The target is xanthine phosphoribosyltransferase from Chloroflexota.

Target sequence: MRQEVLTWMDVDKLVDELLPQIRGSFDSMLMITRGGLVPGGILAEALDIRHVLTAAVRFPEMEEKMLAWPTFLQFPEDELLRGRRVLIVDDVWGSARTINTVRGRVESAGSYPAVAVLHYKPAESLFKSKKPDYFAAVTDAFIVYPWETHRKMTDVRLVEPLPS

Starting binder sequence: SRLERELAKTRRAIRKVRKYLEGMIAHPDESGLSDQDNQVQVDLIRILLGDLQAKAASLEAQIAAQQ

Predicted complex (target, then binder):
Amino acid sequence: MRQEVLTWMDVDKLVDELLPQIRGSFDSMLMITRGGLVPGGILAEALDIRHVLTAAVRFPEMEEKMLAWPTFLQFPEDELLRGRRVLIVDDVWGSARTINTVRGRVESAGSYPAVAVLHYKPAESLFKSKKPDYFAAVTDAFIVYPWETHRKMTDVRLVEPLPS
Amino acid sequence: SRLERELAKTRRAIRKVRKYLEGMIAHPDESGLSDQDNQVQVDLIRILLGDLQAKAASLEAQIAAQQ
Repeated sequence: MRQEVLTWMDVDKLVDELLPQIRGSFDSMLMITRGGLVPGGILAEALDIRHVLTAAVRFPEMEEKMLAWPTFLQFPEDELLRGRRVLIVDDVWGSARTINTVRGRVESAGSYPAVAVLHYKPAESLFKSKKPDYFAAVTDAFIVYPWETHRKMTDVRLVEPLPS
Repeated sequence: SRLERELAKTRRAIRKVRKYLEGMIAHPDESGLSDQDNQVQVDLIRILLGDLQAKAASLEAQIAAQQ
């Protein structure tokens, strides 16, 4: 599988491609952890969305991943979603089991979701009849985003706190 | 042929997904999910099954079109 390592400039270009597509009025954002946190923060600022929520959903690491039940590690109460137009944000639409579980749960709370991702991977999608509402690029590559660069813990411990 | 191999693979996936869906409907308490969250999953698996069935139908039509 081809790997593409992105810079922050590449992310800026993806956001610039994505923003004009988001033409609907959204009063809330739901960021899927962890992948949606950085792109969601950027989009929330650019779109002036102040009601920002997170969702954490886990599927077992099994050979037949779609055929396993999810665990909701964290999800907003229905009252925070009901009647709202919610922009669901993640970094990649791959298999999309998590994204579509989140979309379905938001819908069942009486909300009106749409999905935005940086990358759409249609070949990996389990749901061929579904796609993200907004996406910046289509790819078949494994993407490494700049926020996924590891920071050494020993480097952090060598830096003394600034005096107050 | 390539089309026939792909159709056989798709039909195997349909059987797997159908059996799984039947189990989800028959034993909803095994999930540990609320009724609402359970229904979200059932609905998603029905969509997956429908997409696979549409793929199989398309492959069947393509094979039939080969004189």

Every structure here, and every verdict on whether a change strengthens, weakens or preserves binding, is computed rather than measured.

## Trial 1

What happens when binder Leu33 changes to Trp and Ile47 to Tyr?

Result: The design ranks far worse than the start. Leu33, in a loop, lies against target Trp69, Pro70 and Phe72, while Ile47, on helix 2, meets target Lys130. The variant cannot be placed reliably, perhaps because one or both rings are too bulky.

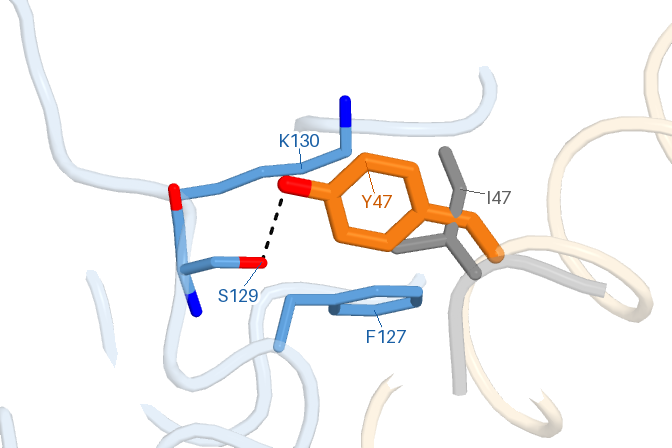
Binder Ile47 to Tyr, with the old side chain in gray, the new one in orange, and target Phe127, Ser129 and Lys130 in blue. Throughout, dashed lines are the polar contacts of just the one model drawn; the description keeps to bonds found in a majority of the models.

## Trial 2

How does the starting binder fare with Tyr20 to Met and Ser31 to Leu?

Result: Predicted affinity falls. On helix 1, Tyr20 hydrogen-bonds to the backbone of target Leu67 and Ala68; methionine touches target Leu67 and Trp69 but has no hydroxyl for those bonds. In the binder's loop, position 31 loses target Trp69, and Leu33 loses target Pro70 and Phe72.

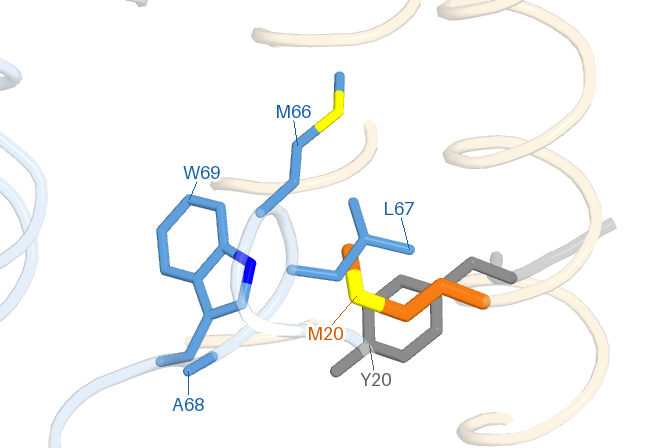
Binder Tyr20 to Met, with target Leu67, Ala68 and Trp69.

## Trial 3

What about changing binder Tyr20 to Phe and Leu44 to Phe?

Result: This pair ranks far below the start. Leu44, on helix 2, sits against target Asn100, Thr101 and Phe127. A rigid ring might crowd that site, and Phe20 lacks tyrosine's hydroxyl, but the modelled complex is too uncertain to show either effect.

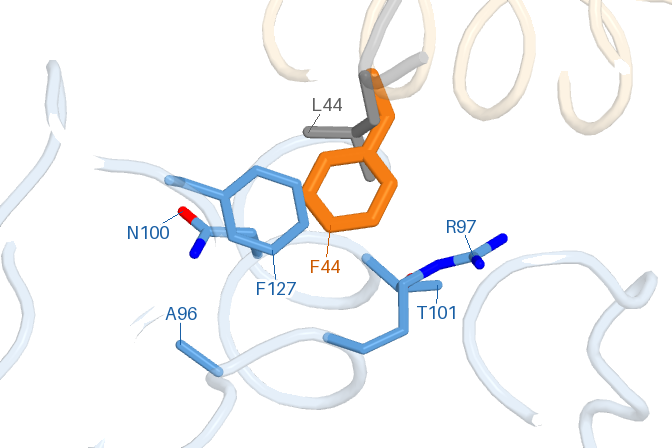
Binder Leu44 to Phe, with target Asn100, Thr101 and Phe127.

## Trial 4

Where do Tyr20 to Ile and Leu44 to Glu leave the binder?

Result: Predicted affinity drops steeply from the start. No dependable binding arrangement emerges. Isoleucine cannot make tyrosine's side-chain hydrogen bonds, and glutamate would bring a charge beside target Phe127, so either may be costly.

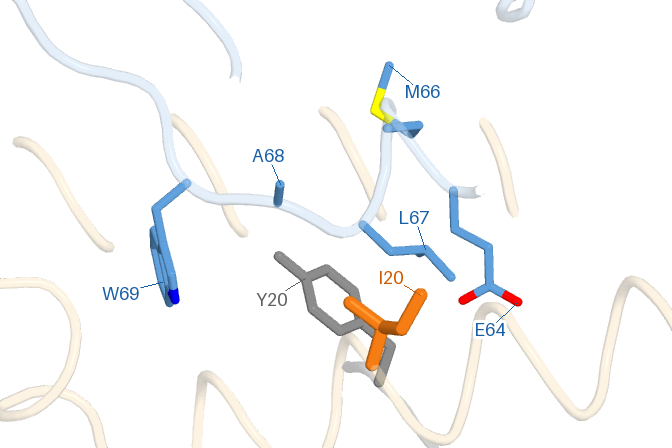
Binder Tyr20 to Ile, overlaid on the earlier design's pose, with target Leu67, Ala68 and Trp69.

## Trial 5

What follows from changing binder Leu33 to Arg and Val40 to Ser?

Result: The variant ranks worse than the start. Arg33 trades leucine's nonpolar contacts for a hydrogen bond to the backbone of target Pro70 and contact with target Thr71. On helix 2, the smaller Ser40 only grazes target Gly104, where valine rests. Binder Tyr20 also loses its hydrogen bonds.

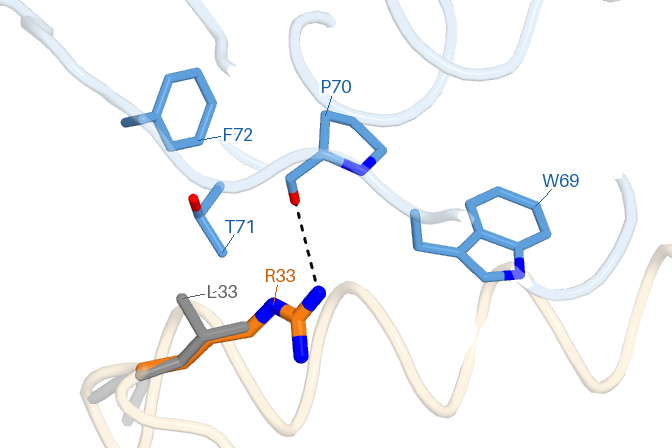
Binder Leu33 to Arg, with target Trp69, Pro70, Thr71 and Phe72.

## Trial 6

How does the binder respond to Tyr20 to Phe with Met24 to Ile?

Result: It ranks about level with the start, which remains the best design so far. Phe20 gives up the hydrogen bonds but touches target Leu67 and Trp69, while position 24 loses Trp69. New contacts, including binder Gln36 with target Arg105, may compensate. Tolerance of Phe20 here points to Phe44 as the likelier problem in trial 3.

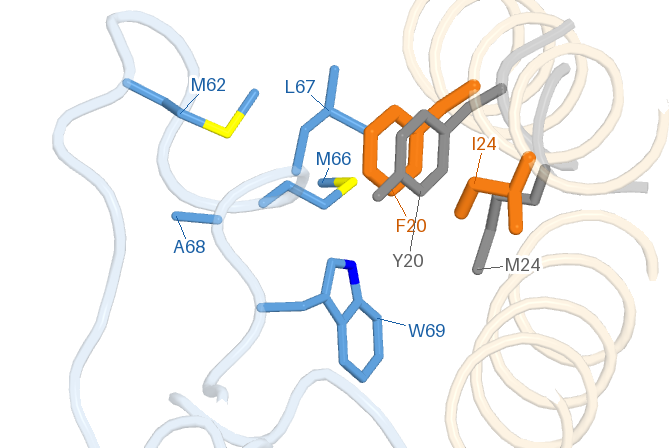
Binder Tyr20 to Phe and Met24 to Ile, with target Leu67, Ala68 and Trp69.

## Trial 7

What if binder Lys16 goes to Ser and Leu44 to Phe?

Result: Predicted affinity falls far below that of the start. Serine cannot keep the salt bridge from Lys16, on helix 1, to target Glu64. There is no trustworthy structure to inspect, but Phe44 is again a suspect.

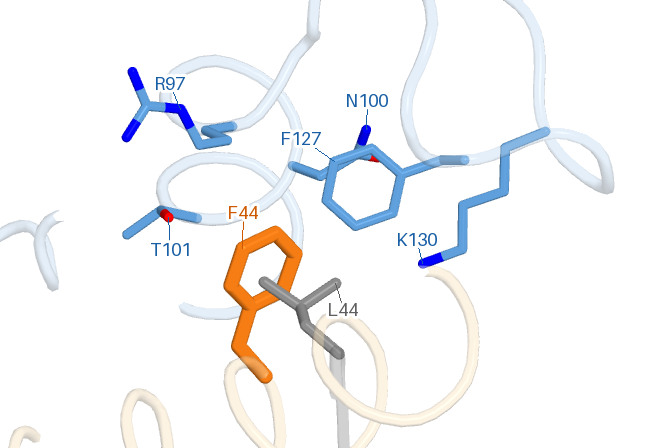
Binder Leu44 to Phe, with target Arg97, Asn100, Thr101 and Phe127.

## Trial 8

What is the effect of binder Tyr20 to Asn and Leu44 to Met?

Result: The design ranks worse than the start. Flexible Met44 keeps leucine's target partners. Asn20 still touches target Leu67 but lacks tyrosine's bonds to the target backbone, which may contribute, although trial 6 suggests that their loss can be offset.

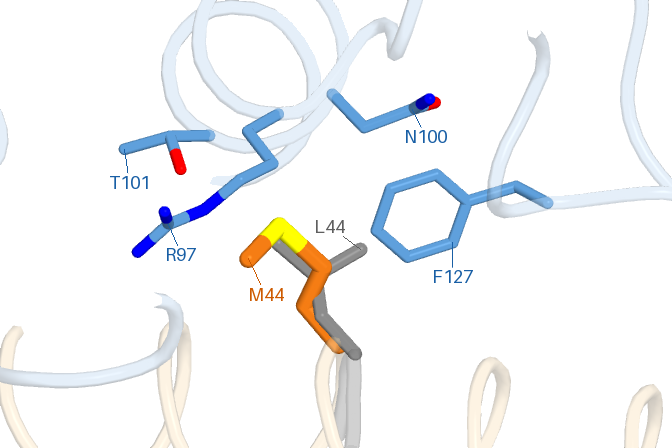
Binder Leu44 to Met, with target Asn100, Thr101 and Phe127.

## Trial 9

How do binder Tyr20 to His, Met24 to Arg and Leu33 to Met fare together?

Result: Predicted affinity rises, and all three substitutions enter the best design so far. His20 keeps contact with target Leu67, while Arg24 and Met33 only brush target Trp69 and Thr71, respectively, which hardly explains the gain. It may come from helix 2, where binder Gln36 now hydrogen-bonds to target Arg105, and binder Gln41 to the backbone of target Pro70.

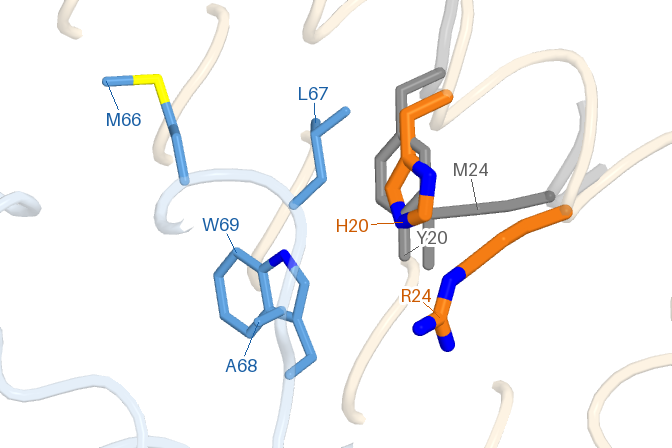
Binder Tyr20 to His and Met24 to Arg, with target Leu67 and Trp69.

## Trial 10

What do Arg24 to Phe and Leu44 to Trp do to this binder?

Result: It ranks far worse. In the best design so far, Leu44 nestles among target Trp69, Asn100, Thr101 and Phe127, while Arg24 makes little contact. The variant has no reliable placement, and a ring at 44 again plausibly overfills the site.

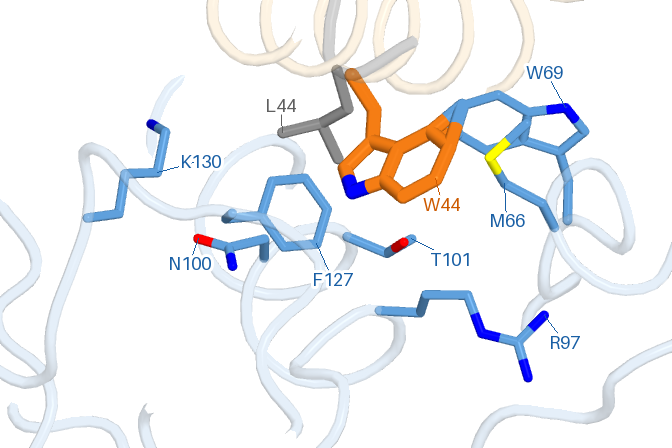
Binder Leu44 to Trp, with target Trp69, Asn100, Thr101 and Phe127.

## Trial 11

What comes of binder Val17 to Thr, His20 to Leu and Leu44 to Asn?

Result: Predicted affinity holds about steady, and nothing is kept. On helix 1, Thr17 loosens valine's contact with target Met66, and Leu20 still meets target Leu67. Asn44 stays against target Trp69 and Phe127 and hydrogen-bonds to the backbone of target Asn100, so a compact, neutral polar group seems acceptable here.

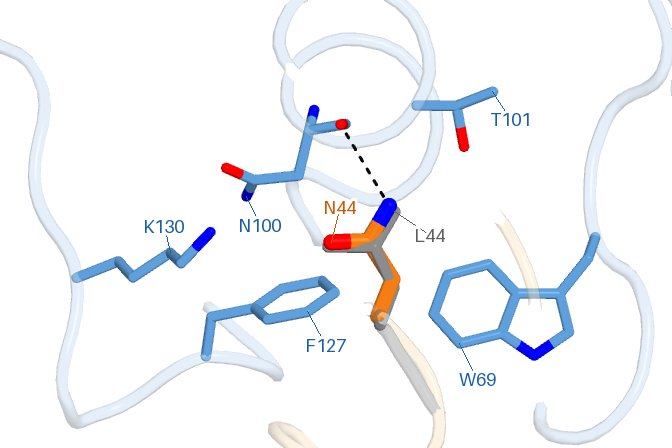
Binder Leu44 to Asn, with target Trp69, Asn100 and Phe127.

## Trial 12

How does the binder take Lys16 to His and Leu44 to Val?

Result: It roughly ties with the best design so far, which stands. His16 loses the salt bridge to target Glu64, and the shorter Val44 keeps leucine's partners except target Thr101. Added contacts, such as binder Ile47 with target Phe127, may balance the losses.

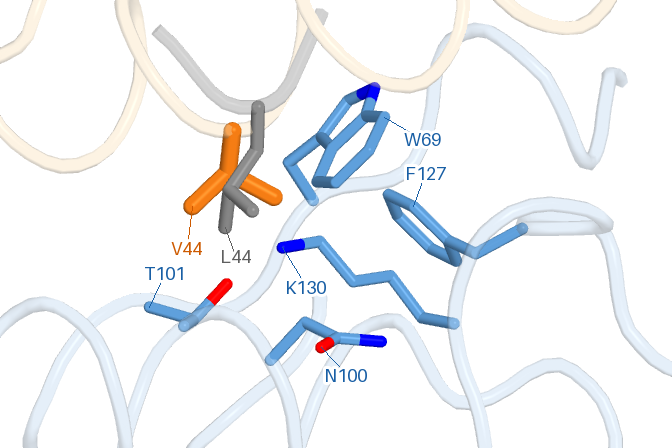
Binder Leu44 to Val, with target Trp69, Asn100, Thr101 and Phe127.

## Trial 13

What happens with binder Val17 to Gly, His20 to Tyr and Leu48 to Lys?

Result: Predicted affinity falls sharply. With no credible complex, the reasons are inferred: glycine removes the side chain touching target Met66 and can destabilize a helix, while lysine puts a charge where Leu48, on helix 2, meets target Leu126. Tyr20 restores the starting residue.

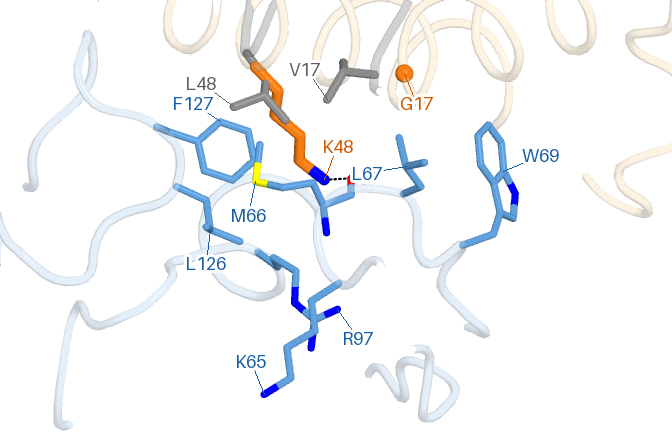
Binder Leu48 to Lys and Val17 to Gly, with target Met66, Leu126 and Phe127.

## Trial 14

What if binder Gln36 changes to Trp and Asp37 to Tyr?

Result: The variant ranks far below the best design so far. Early in helix 2, Gln36 hydrogen-bonds to target Arg105 and Ser108, and Asp37 forms a salt bridge with that arginine. Large, uncharged rings probably disrupt this polar network, though the variant's position is unresolved.

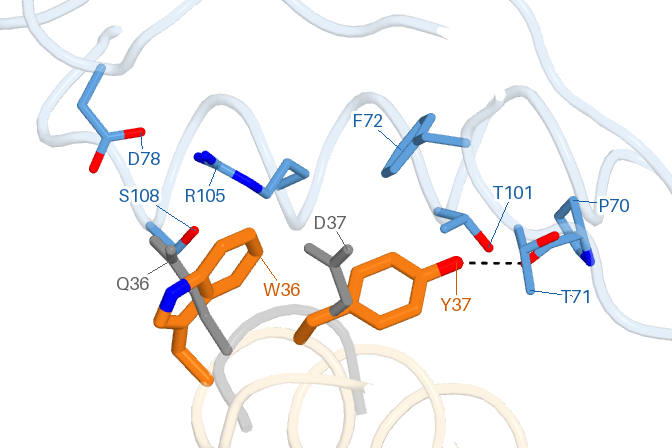
Binder Gln36 to Trp and Asp37 to Tyr, with target Phe72, Arg105 and Ser108.

## Trial 15

How do Gln41 to Phe and Gln62 to Lys, both on binder helix 2, affect the ranking?

Result: It is essentially unchanged, and neither is adopted. Phe41 loses the hydrogen bond to the backbone of target Pro70, suggesting that this bond is dispensable. Position 62 makes no lasting target contact before or after.

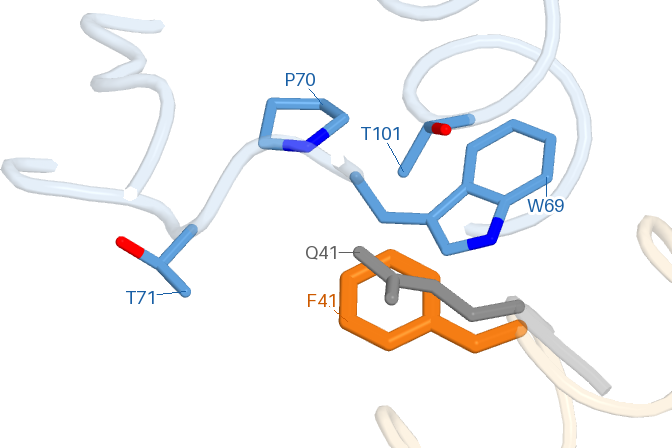
Binder Gln41 to Phe, with target Trp69, Pro70 and Thr101.

## Trial 16

What about Asn38 to Phe and Ile47 to Val, on the same binder helix?

Result: The design ranks better, and both substitutions carry forward. Val47 touches target Lys130 as isoleucine does, and neither residue at 38 engages the target consistently. Binder Gln41 gains contact with target Trp69, but the contacts leave the improvement largely unexplained.

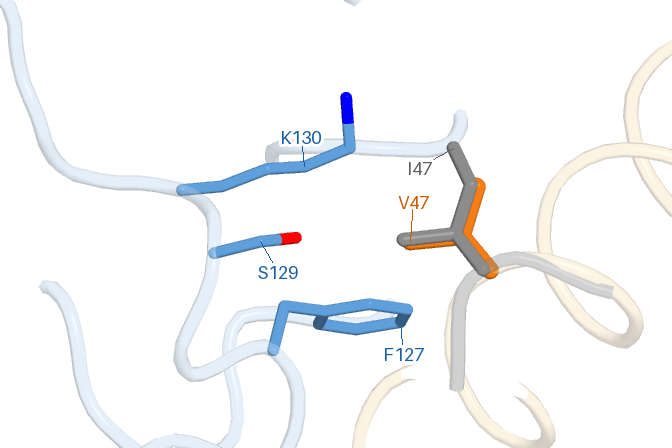
Binder Ile47 to Val, with target Phe127, Ser129 and Lys130.

## Trial 17

What follows from Ile45 to Thr and Lys55 to Met, also on binder helix 2?

Result: Predicted affinity rises over the best design so far, and both are kept. Ile45 simply rests against target Trp69, whereas threonine, with its hydroxyl, hydrogen-bonds to target Trp69 and Arg97. Met55 adds contact with target Lys128, whose positive charge may repel a lysine. Either substitution could account for the gain.

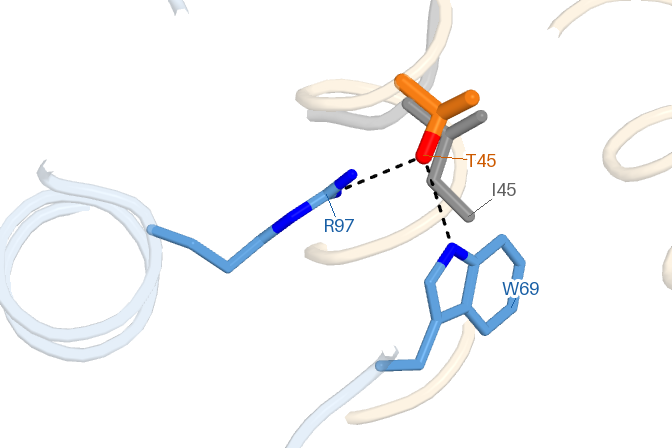
Binder Ile45 to Thr, with target Trp69 and Arg97.

## What the predictions favor

The best design overall comes from trial 17 and ranks far better than the start, with a confidently modelled interface. It carries His20, Arg24, Met33, Phe38, Thr45, Val47 and Met55.

Final binder sequence: SRLERELAKTRRAIRKVRKHLEGRIAHPDESGMSDQDFQVQVDLTRVLLGDLQAMAASLEAQIAAQQ

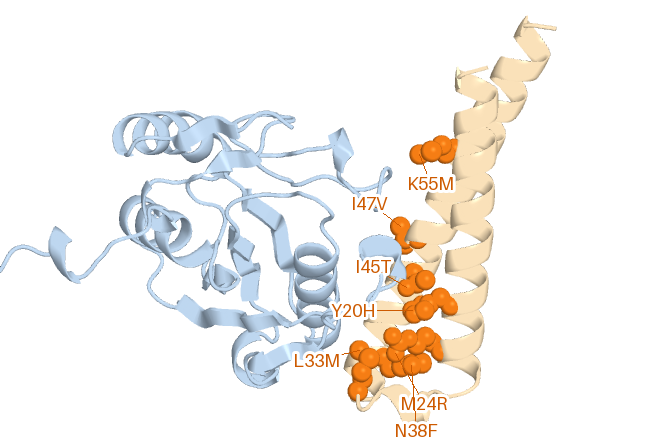
The whole final complex, with the target in pale blue, the binder in pale orange and the side chains that differ from the start as orange spheres.

The predictions favor a binder that surrounds target Trp69, here with His20, Leu21, Arg24, Phe38, Gln41 and Val42, plus a small hydrogen-bonding side chain at 45. On helix 1, nonpolar Ala13 and Val17 cover target Met66, while positive Lys16 and Arg24 pair with target Glu64 and Glu63, although Lys16 appears replaceable.

On helix 2, they favor polar Gln36 and acidic Asp37 facing target Arg105, a compact, uncharged residue at 44, and nonpolar side chains at 40, 47, 48 and 55. Binder Asp51 adds hydrogen bonds to the target loop at Lys128 and Ser129.

They disfavor aromatic rings or glutamate at binder position 44, and the combinations of Trp36 with Tyr37, Trp33 with Tyr47, and Gly17 with Tyr20 and Lys48. Because every trial combines substitutions, the preference at any single position remains an inference.